How does a small protein hold on to a surface that mixes charged side chains, exposed backbone and scattered nonpolar patches? Polar groups that give up water need new partners, and nonpolar groups need a close fit. That is the problem posed by this site, made of helices, strands and loops, on a bacterial polyketide cyclase/dehydrase. Every structure and binding outcome here is predicted by computer, and none is measured.

Target sequence: MAKVTISSVIDAPVEKVWARIRDFNGLPGWHPRMVESHIEDGNDAGTIGCVRNFQLASGARIREKLLDFSDDNFLISYSILETPQPLTNHKATLQLRRVTDGDRTYAEWTANFDAAPEEADKLAEGMGANVFQGGFNALKSHFAGQS

Starting minibinder, 94 residues: GLSKKEAVARVKEFDRENKEKYGVELNLGMAEQLNPEKLAYAITAYAYKVIKKAKTEEEKKSIREFFLEILRELAEKYPDIDFDIDKVEKLLNQ

The predicted pose of the binder on its target:
């Protein structure tokens, strides 16, 4: 079992950051590595159990199932159903919290998954740096440009 | 080959000239600007979205050629990055 956690502070109120990221199907609108997404079978993107089917700029296509969603807790949890990467039993959570000092946003993105020992560290490092931190960096830039 | 700074400048100029027309946000943070692999993928994602907003095949082809030139020059300048230009070209032709 591999685990990766990336956290960051974004200089914007939590409600504004959440409004930008809360759409499960909305990754291409804010994440620098995602190019296209749709929810399978015509389901609503807020329905627990819906599947987002999206493509990365690398050409990879991934399917993910929504496991938990809370506007009150600023939380999205999901699992990978299909990926070209050699991992299984994946679960991830993206959660925001208010930092009252300056009315900023604490963001935390965590994943757990299984992979062969020789793959696990590289997969965790890539996921953390390219997906989680990359997404947080884009959010920082977006809200810095708004202030 | 293009340096990171040169590639960023070209993409930002395209964005300034075309954001009203296509309505696509350029998501390019400092980390992406300083890392050529991250930059290449961010440029690819932006190009894809702009191409999808273009209305004619002529326009799509022009945009595709513009961004592929930048991406090839960037990959030439930084040959050690994990970036597959052939896969990206296929993606941008979808």
């Amino acid at each position: 079992m591999a685990k990766v956690t990336i956290s960051s502070v974004i200089d914007a109120p939590v409600e504004k950051v959440w409004a930008r990221i809360r759409d499960f199907n909305g990754l291409p609108g804010w994440h620098p590595r995602m190019v296209e997404s749709h929810i399978e079978d015509g389901n609503d993107a807020g329905t627990i159990g819906c599947v987002r089917n999206f493509q990365l700029a690398s050409g990879a296509r991934i399917r993910e199932k929504l496991l938990d969603f809370s506007d009150d807790n600023f939380l999205i949890s999901y699992s990978i159903l299909e990926t070209p990467q050699p991992l299984t039993n994946h679960k991830a959570t993206l959660q925001l919290r208010r930092v009252t000092d300056g009315d900023r946003t604490y963001a935390e993105w965590t994943a757990n998954f299984d992979a062969a020992p020789e793959e696990a560290d590289k997969l965790a490092e890539g996921m953390g740096a390219n997906v989680f931190q990359g997404g947080f960096n884009a959010l920082k830039s977006h809200f810095a440009g708004q202030s | 080959g293009l340096s990171k700074k040169e590639a960023v400048a070209r993409v930002k100029e395209f964005d300034r000239e075309n954001k009203e027309k296509y309505g696509v946000e350029l998501n390019l943070g400092m980390a992406e600007q300083l890392n050529p692999e991250k930059l290449a993928y961010a440029i690819t994602a932006y190009a894809y979205k702009v191409i999808k907003k273009a209305k004619t095949e002529e326009e799509k082809k022009s945009i595709r050629e513009f961004f592929l030139e930048i991406l090839r020059e960037l990959a030439e300048k930084y040959p050690d990055i994990d970036f597959d230009i052939d896969k990206v070209e296929k993606l941008l032709n979808q």

In the starting model, the binder's Glu25 forms a salt bridge with target Arg20, and its second helix lies across the site, presenting Tyr41, Thr44, Tyr48 and Lys49. Each mutant is made from, and compared with, the current lead, meaning the best design so far. Mutations are always in the binder.

## Mutant 1: positions 29, 44 and 87

Problem: The mutations are glycine 29 to serine, threonine 44 to tryptophan and lysine 87 to serine. Thr44, in the second helix, packs against target Ala57, while Gly29 in a loop and Lys87 in the fourth helix only graze target Ser141 and Ser58, respectively. How does the combination fare?

Solution: It comes out far behind in the prediction and is dropped. No reliable bound arrangement emerges. Tryptophan may be too large for the space beside Ala57, but the three mutations cannot be judged separately.

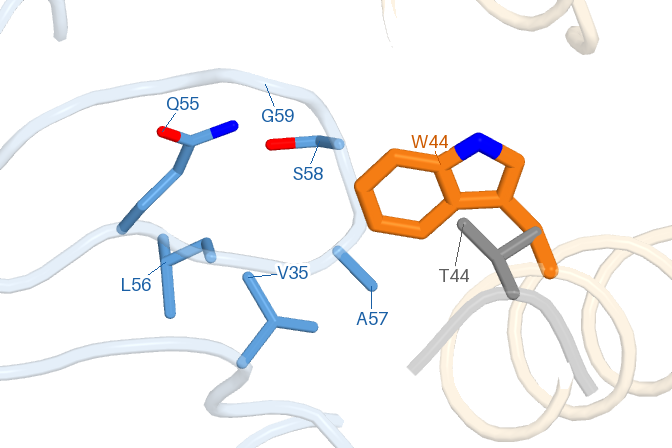
Threonine 44 to tryptophan near target Val35 and Gln55 through Gly59, with the old side chain gray, the new one orange and target residues blue. These views use one predicted model apiece and draw its polar contacts as dashes; some don't hold up in repeat predictions, and the text doesn't count them.

## Mutant 2: position 37

Problem: Glu37, in the second helix, makes marginal contact with target Arg33. What follows from changing glutamate 37 to valine?

Solution: Computed binding goes down sharply, and the starting design remains the lead. The model cannot place this mutant with confidence. Valine removes a negative charge near an arginine, but so faint a contact does not explain so large a loss.

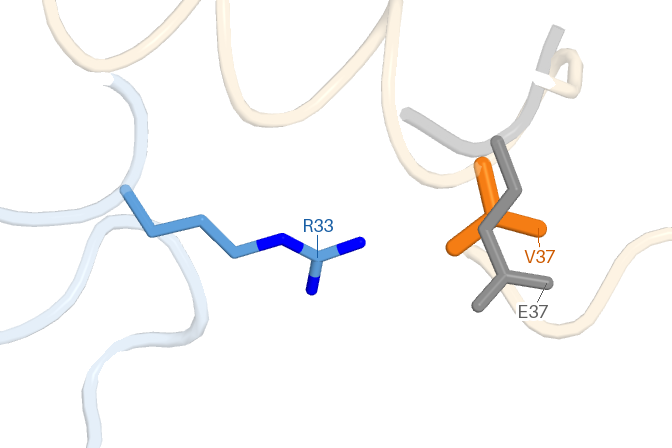
Glutamate 37 to valine, laid onto the lead's pose, beside target Arg33.

## Mutant 3: position 27

Problem: The loop residue Asn27 rests against target Trp30 and Pro32. What is the effect of asparagine 27 to glutamine, which lengthens the side chain by one carbon?

Solution: The prediction is about level, so the lead stays. Gln27 keeps that packing and adds a hydrogen bond to the backbone of target Gly29. An exposed hydrogen bond may do little more than replace one to water.

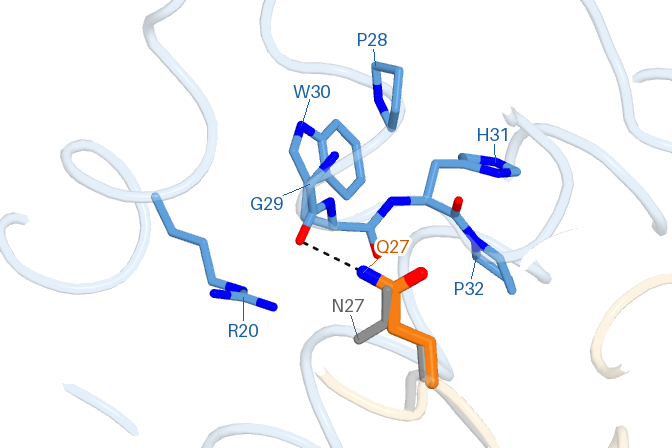
Asparagine 27 to glutamine, with target Arg20 and Pro28 through Pro32.

## Mutant 4: position 49

Problem: Lys49, in the second helix, packs on target Pro28 and hydrogen-bonds to the backbone of target Pro28 and Met34. How does lysine 49 to leucine compare?

Solution: The mutant underperforms badly in silico and is set aside. It has no dependable docked structure. The likely reason is that leucine offers nonpolar surface but cannot donate hydrogen bonds to backbone carbonyls, as the lysine's ammonium group can.

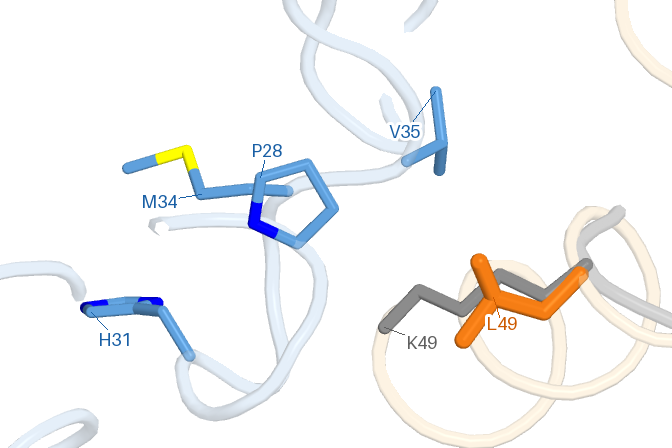
Lysine 49 to leucine, laid onto the lead's pose, with target Pro28, His31, Met34 and Val35.

## Mutant 5: position 91

Problem: Leu91, in the fourth helix, sits against target Gln55 and Ala57. What does leucine 91 to tyrosine do?

Solution: Computed binding falls steeply, and the lead is unchanged. The mutant's position on the target is left uncertain. A long, rigid ring plausibly fits poorly on a patch that accommodates leucine.

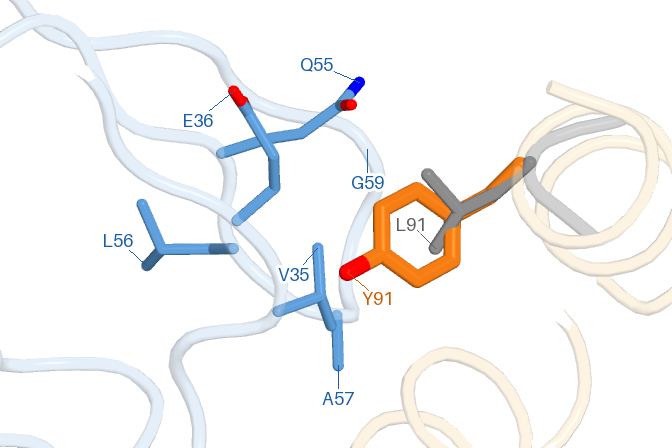
Leucine 91 to tyrosine, laid onto the lead's pose, near target Val35, Glu36, Gln55, Leu56, Ala57 and Gly59.

## Mutant 6: position 42

Problem: Ala42, in the second helix, just brushes target Pro32. What happens with alanine 42 to threonine?

Solution: This mutant comes out ahead in the prediction and becomes the current lead. Thr42 packs against Pro32, suggesting that the slightly larger side chain fills a small gap. Other contacts may contribute: binder Glu25 now packs on target His142, and binder Glu32 packs against and hydrogen-bonds to target Asn137.

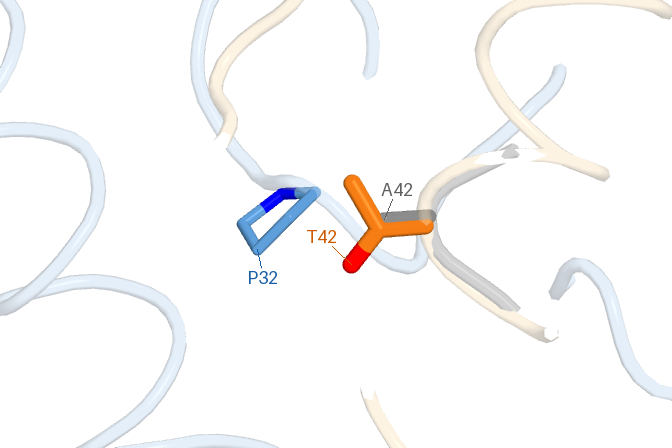
Alanine 42 to threonine beside target Pro32.

## Mutant 7: position 45

Problem: One helical turn along, Ala45 packs against target Arg33. What is the result of alanine 45 to isoleucine?

Solution: In silico, it underperforms by a wide margin and is discarded. No trustworthy complex is predicted. Alanine already reaches the target here, so a bulky, branched replacement probably holds the helix away from the surface.

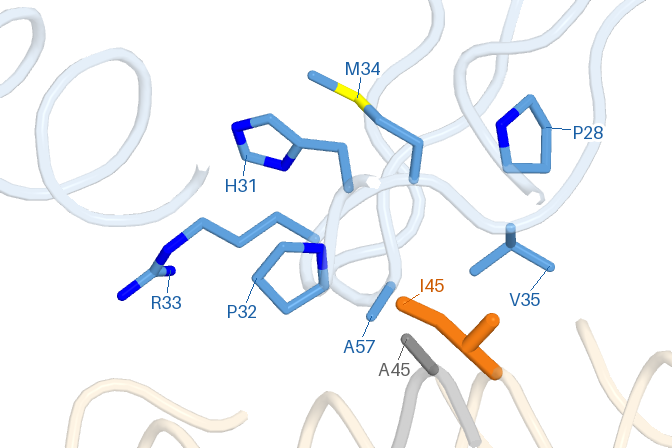
Alanine 45 to isoleucine, with target Pro28, His31 through Val35, and Ala57.

## Mutant 8: position 62

Problem: Ser62, in the third helix, has no consistent contact with the target. How does serine 62 to alanine fare?

Solution: Computed binding holds about steady, and the mutation is not kept. Ala62 also stays clear of the target. Elsewhere, binder Asn27 trades target Arg20, Trp30 and Pro32 for Ala138, and the backbone of binder Gly29 hydrogen-bonds to target Ser141. This loop may have several comparable ways to lie.

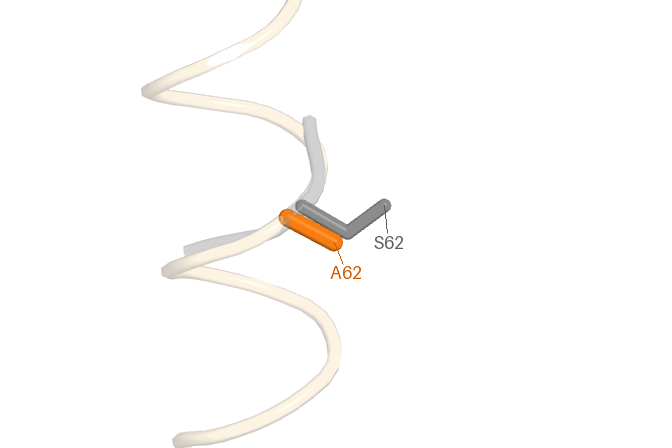
Serine 62 to alanine, with no target residue close enough to draw.

## Mutant 9: position 87

Problem: Lys87, in the fourth helix, only skims target Ser58. What comes of lysine 87 to tyrosine?

Solution: The prediction puts it far behind, so the lead keeps its lysine. Tyr87 hydrogen-bonds to target Gln55 and packs on Ser58 and Gly59. However, binder Glu32 loses target Asn137, and binder Ala45 loses target Arg33. The ring may win its local contacts by shifting the binder at the expense of others.

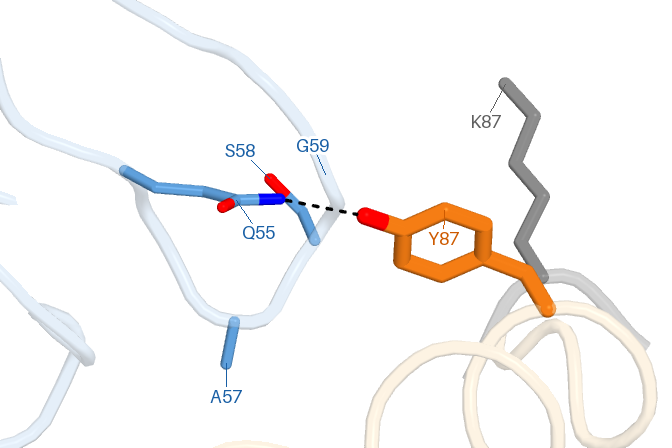
Lysine 87 to tyrosine, with target Gln55, Ala57, Ser58 and Gly59.

## Mutant 10: positions 3, 12 and 38

Problem: The mutations are serine 3 to threonine, lysine 12 to arginine and lysine 38 to glutamine. Ser3, in a loop, and Lys12, in the first helix, make no lasting target contact. Lys38, in the second helix, lightly touches target Arg33, Ala129 and Asn130. What is their joint effect?

Solution: Computed binding goes up substantially, and all three enter the current lead. Gln38 hydrogen-bonds to target Asn130 and Arg12 to the backbone of target Ser147, while Thr3 remains out of contact. Binder Asn27 moves from target Arg20, Trp30 and Pro32 to Ala138. Binder Gly29 makes a backbone-to-backbone hydrogen bond with Ser147, and binder Met30 packs on target Asn137.

The new hydrogen bonds may help, as may removing a positive charge near Arg33, but no single mutation can take the credit.

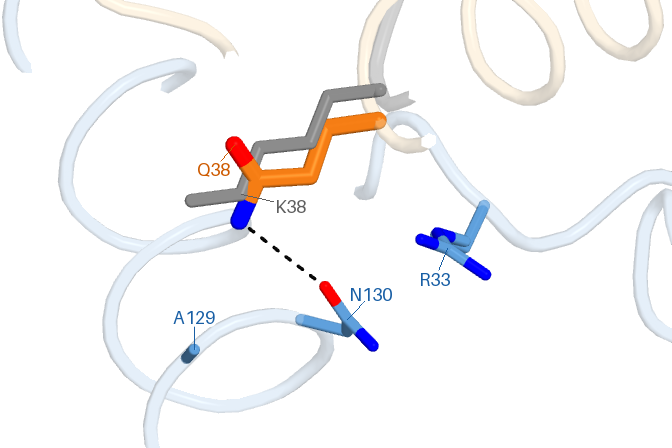
Lysine 38 to glutamine, with target Arg33, Ala129 and Asn130.

## Mutant 11: position 34

Problem: The binder's Leu34 lies in a loop and has no stable target contact. What does leucine 34 to methionine do?

Solution: The mutant outperforms the current lead in silico and replaces it. The new methionine makes no steady contact either. Binder Asn27 regains target Pro32 and binder Met30 adds packing on target Lys140, while binder Gly29 loses its bond to target Ser147. The effect seems indirect, perhaps through the way the loop settles.

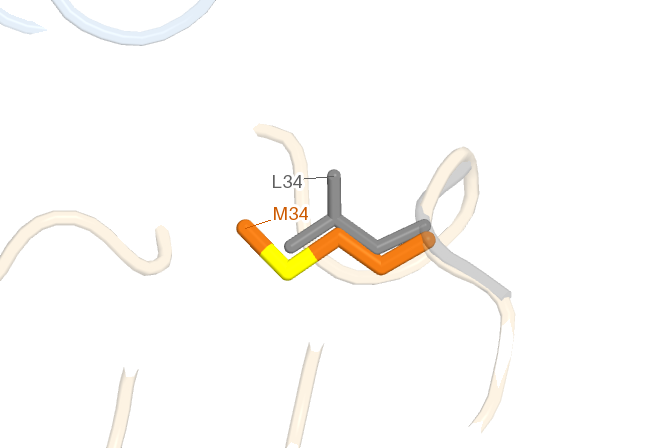
Leucine 34 to methionine, with no target residue near enough to show.

## Mutant 12: position 37

Problem: In the current lead, Glu37 still only grazes target Arg33. How does glutamate 37 to asparagine compare?

Solution: The two are roughly tied in the prediction, and glutamate stays. Asn37 hydrogen-bonds to Arg33, and binder Ala45 packs on the same arginine. These contacts bring no clear gain, and the negative charge appears dispensable in this design.

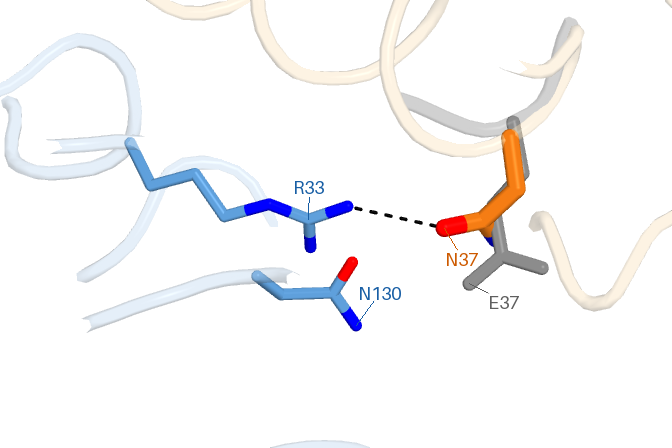
Glutamate 37 to asparagine, with target Arg33 and Asn130.

## Mutant 13: position 37

Problem: Glutamate 37 to valine is now made in the current lead, where the glutamate brushes target Arg33. What happens in this background?

Solution: Computed binding is essentially unchanged, and the valine is not adopted. Val37 has the same faint contact with Arg33. The mutation that cost the starting design so much is tolerated here, possibly because contacts gained since then make the interface less fragile.

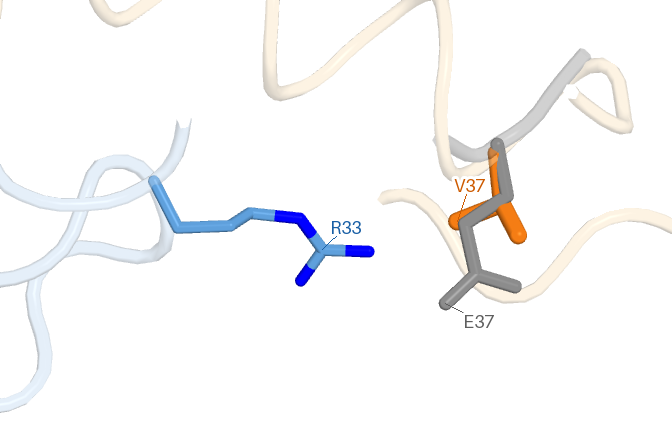
Glutamate 37 to valine beside target Arg33.

## Mutant 14: position 19

Problem: Lys19, in the first helix, has a glancing contact with target Ser147. What follows from lysine 19 to arginine?

Solution: It performs about equally in silico, leaving the lead in place. Arg19 has no persistent target contact. Keeping the charge at a peripheral position presumably changes little.

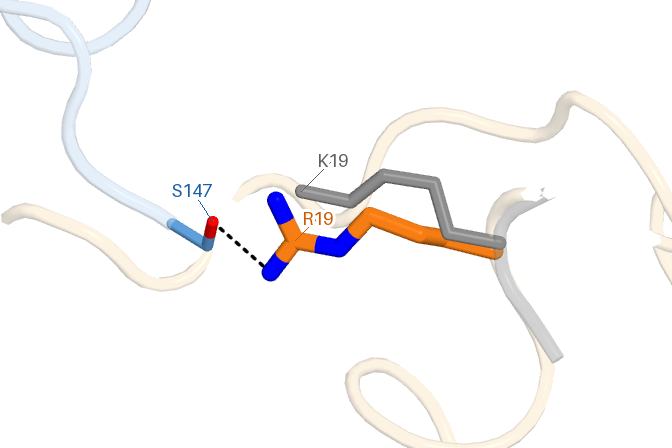
Lysine 19 to arginine near target Ser147.

## Mutant 15: positions 26, 30 and 91

Problem: The mutations are leucine 26 to threonine, methionine 30 to glycine and leucine 91 to isoleucine. In the loop, Leu26 grazes target Ser147, while Met30 packs on target Asn137 and Lys140 and hydrogen-bonds through its backbone to Ser141. Leu91 rests on target Gln55 and Ala57. How does this set fare?

Solution: It comes out behind in the prediction and is not carried forward. Thr26 has no steady contact, and Gly30 only brushes Ser141, which now hydrogen-bonds to the backbone of binder Gly29. Ile91 keeps Gln55 but exchanges Ala57 for target Gly59. Losing the methionine's packing is a plausible cause, though the other mutations may share the blame.

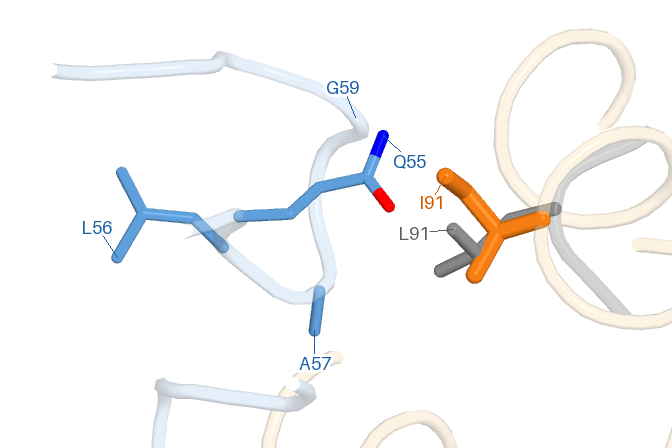
Leucine 91 to isoleucine, with target Gln55, Leu56, Ala57 and Gly59.

## Mutant 16: position 44

Problem: Thr44, in the second helix, packs against target Ala57. What is the effect of threonine 44 to phenylalanine?

Solution: Computed binding goes down heavily, and the lead is retained. Phe44 still packs on Ala57, and binder Lys87 gains a hydrogen bond to the backbone of target Ser58, but binder Leu91 loses both Gln55 and Ala57. The ring probably crowds Leu91 off its patch, which is consistent with the earlier tryptophan-containing mutant.

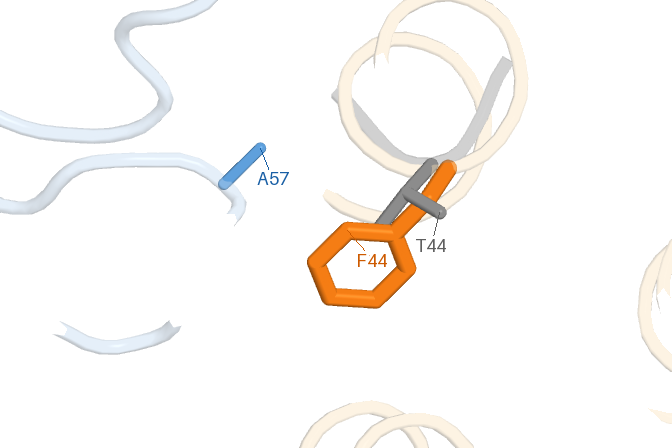
Threonine 44 to phenylalanine beside target Ala57.

## The overall lead

Mutant 11 is the best design, far ahead of the start in the prediction and with a confidently modelled interface. It carries serine 3 to threonine, lysine 12 to arginine, leucine 34 to methionine, lysine 38 to glutamine and alanine 42 to threonine.

Final sequence: GLTKKEAVARVREFDRENKEKYGVELNLGMAEQMNPEQLAYTITAYAYKVIKKAKTEEEKKSIREFFLEILRELAEKYPDIDFDIDKVEKLLNQ

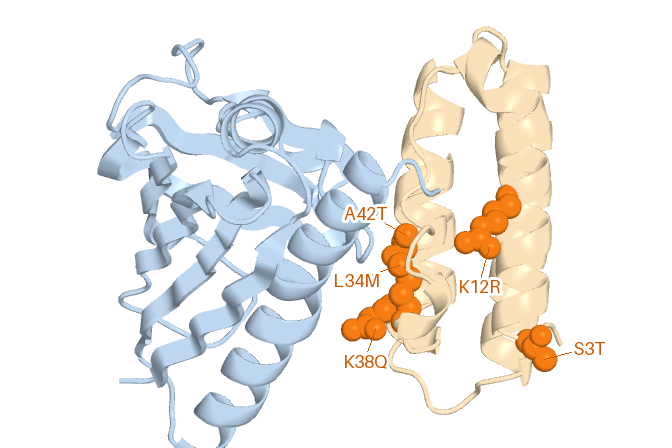
The final complex, with the target pale blue, the binder pale orange and side chains that differ from the start as orange spheres.

## What this target wants

The predictions favor a closely fitted second helix. Its Tyr41 covers target Arg33, Ala57 and Ser58, and its Tyr48 covers target Val35 and Glu36, although neither tyrosine is varied here. Position 49 appears to need a donor such as lysine for the backbone of target Pro28 and Met34. Compact side chains suit binder positions 44 and 45, and leucine suits 91, against target Gln55 and Ala57. Threonine is preferred to alanine at 42, though its packing on target Pro32 is not among the final model's main contacts.

Around this core, the favored design pairs Glu25 with target Arg20 and His142, Gln38 with target Asn130, and Arg12 with the backbone of target Ser147. In the binder's loop, Asn27 packs on target Pro32 and Ala138, Met30 packs on target Asn137 and Lys140, and methionine at 34 seems to help indirectly.

The predictions argue against aromatic rings at binder positions 44, 87 and 91, isoleucine at 45 and leucine at 49. An added hydrogen bond is not enough in itself, especially when the side chain that makes it disturbs the fit elsewhere.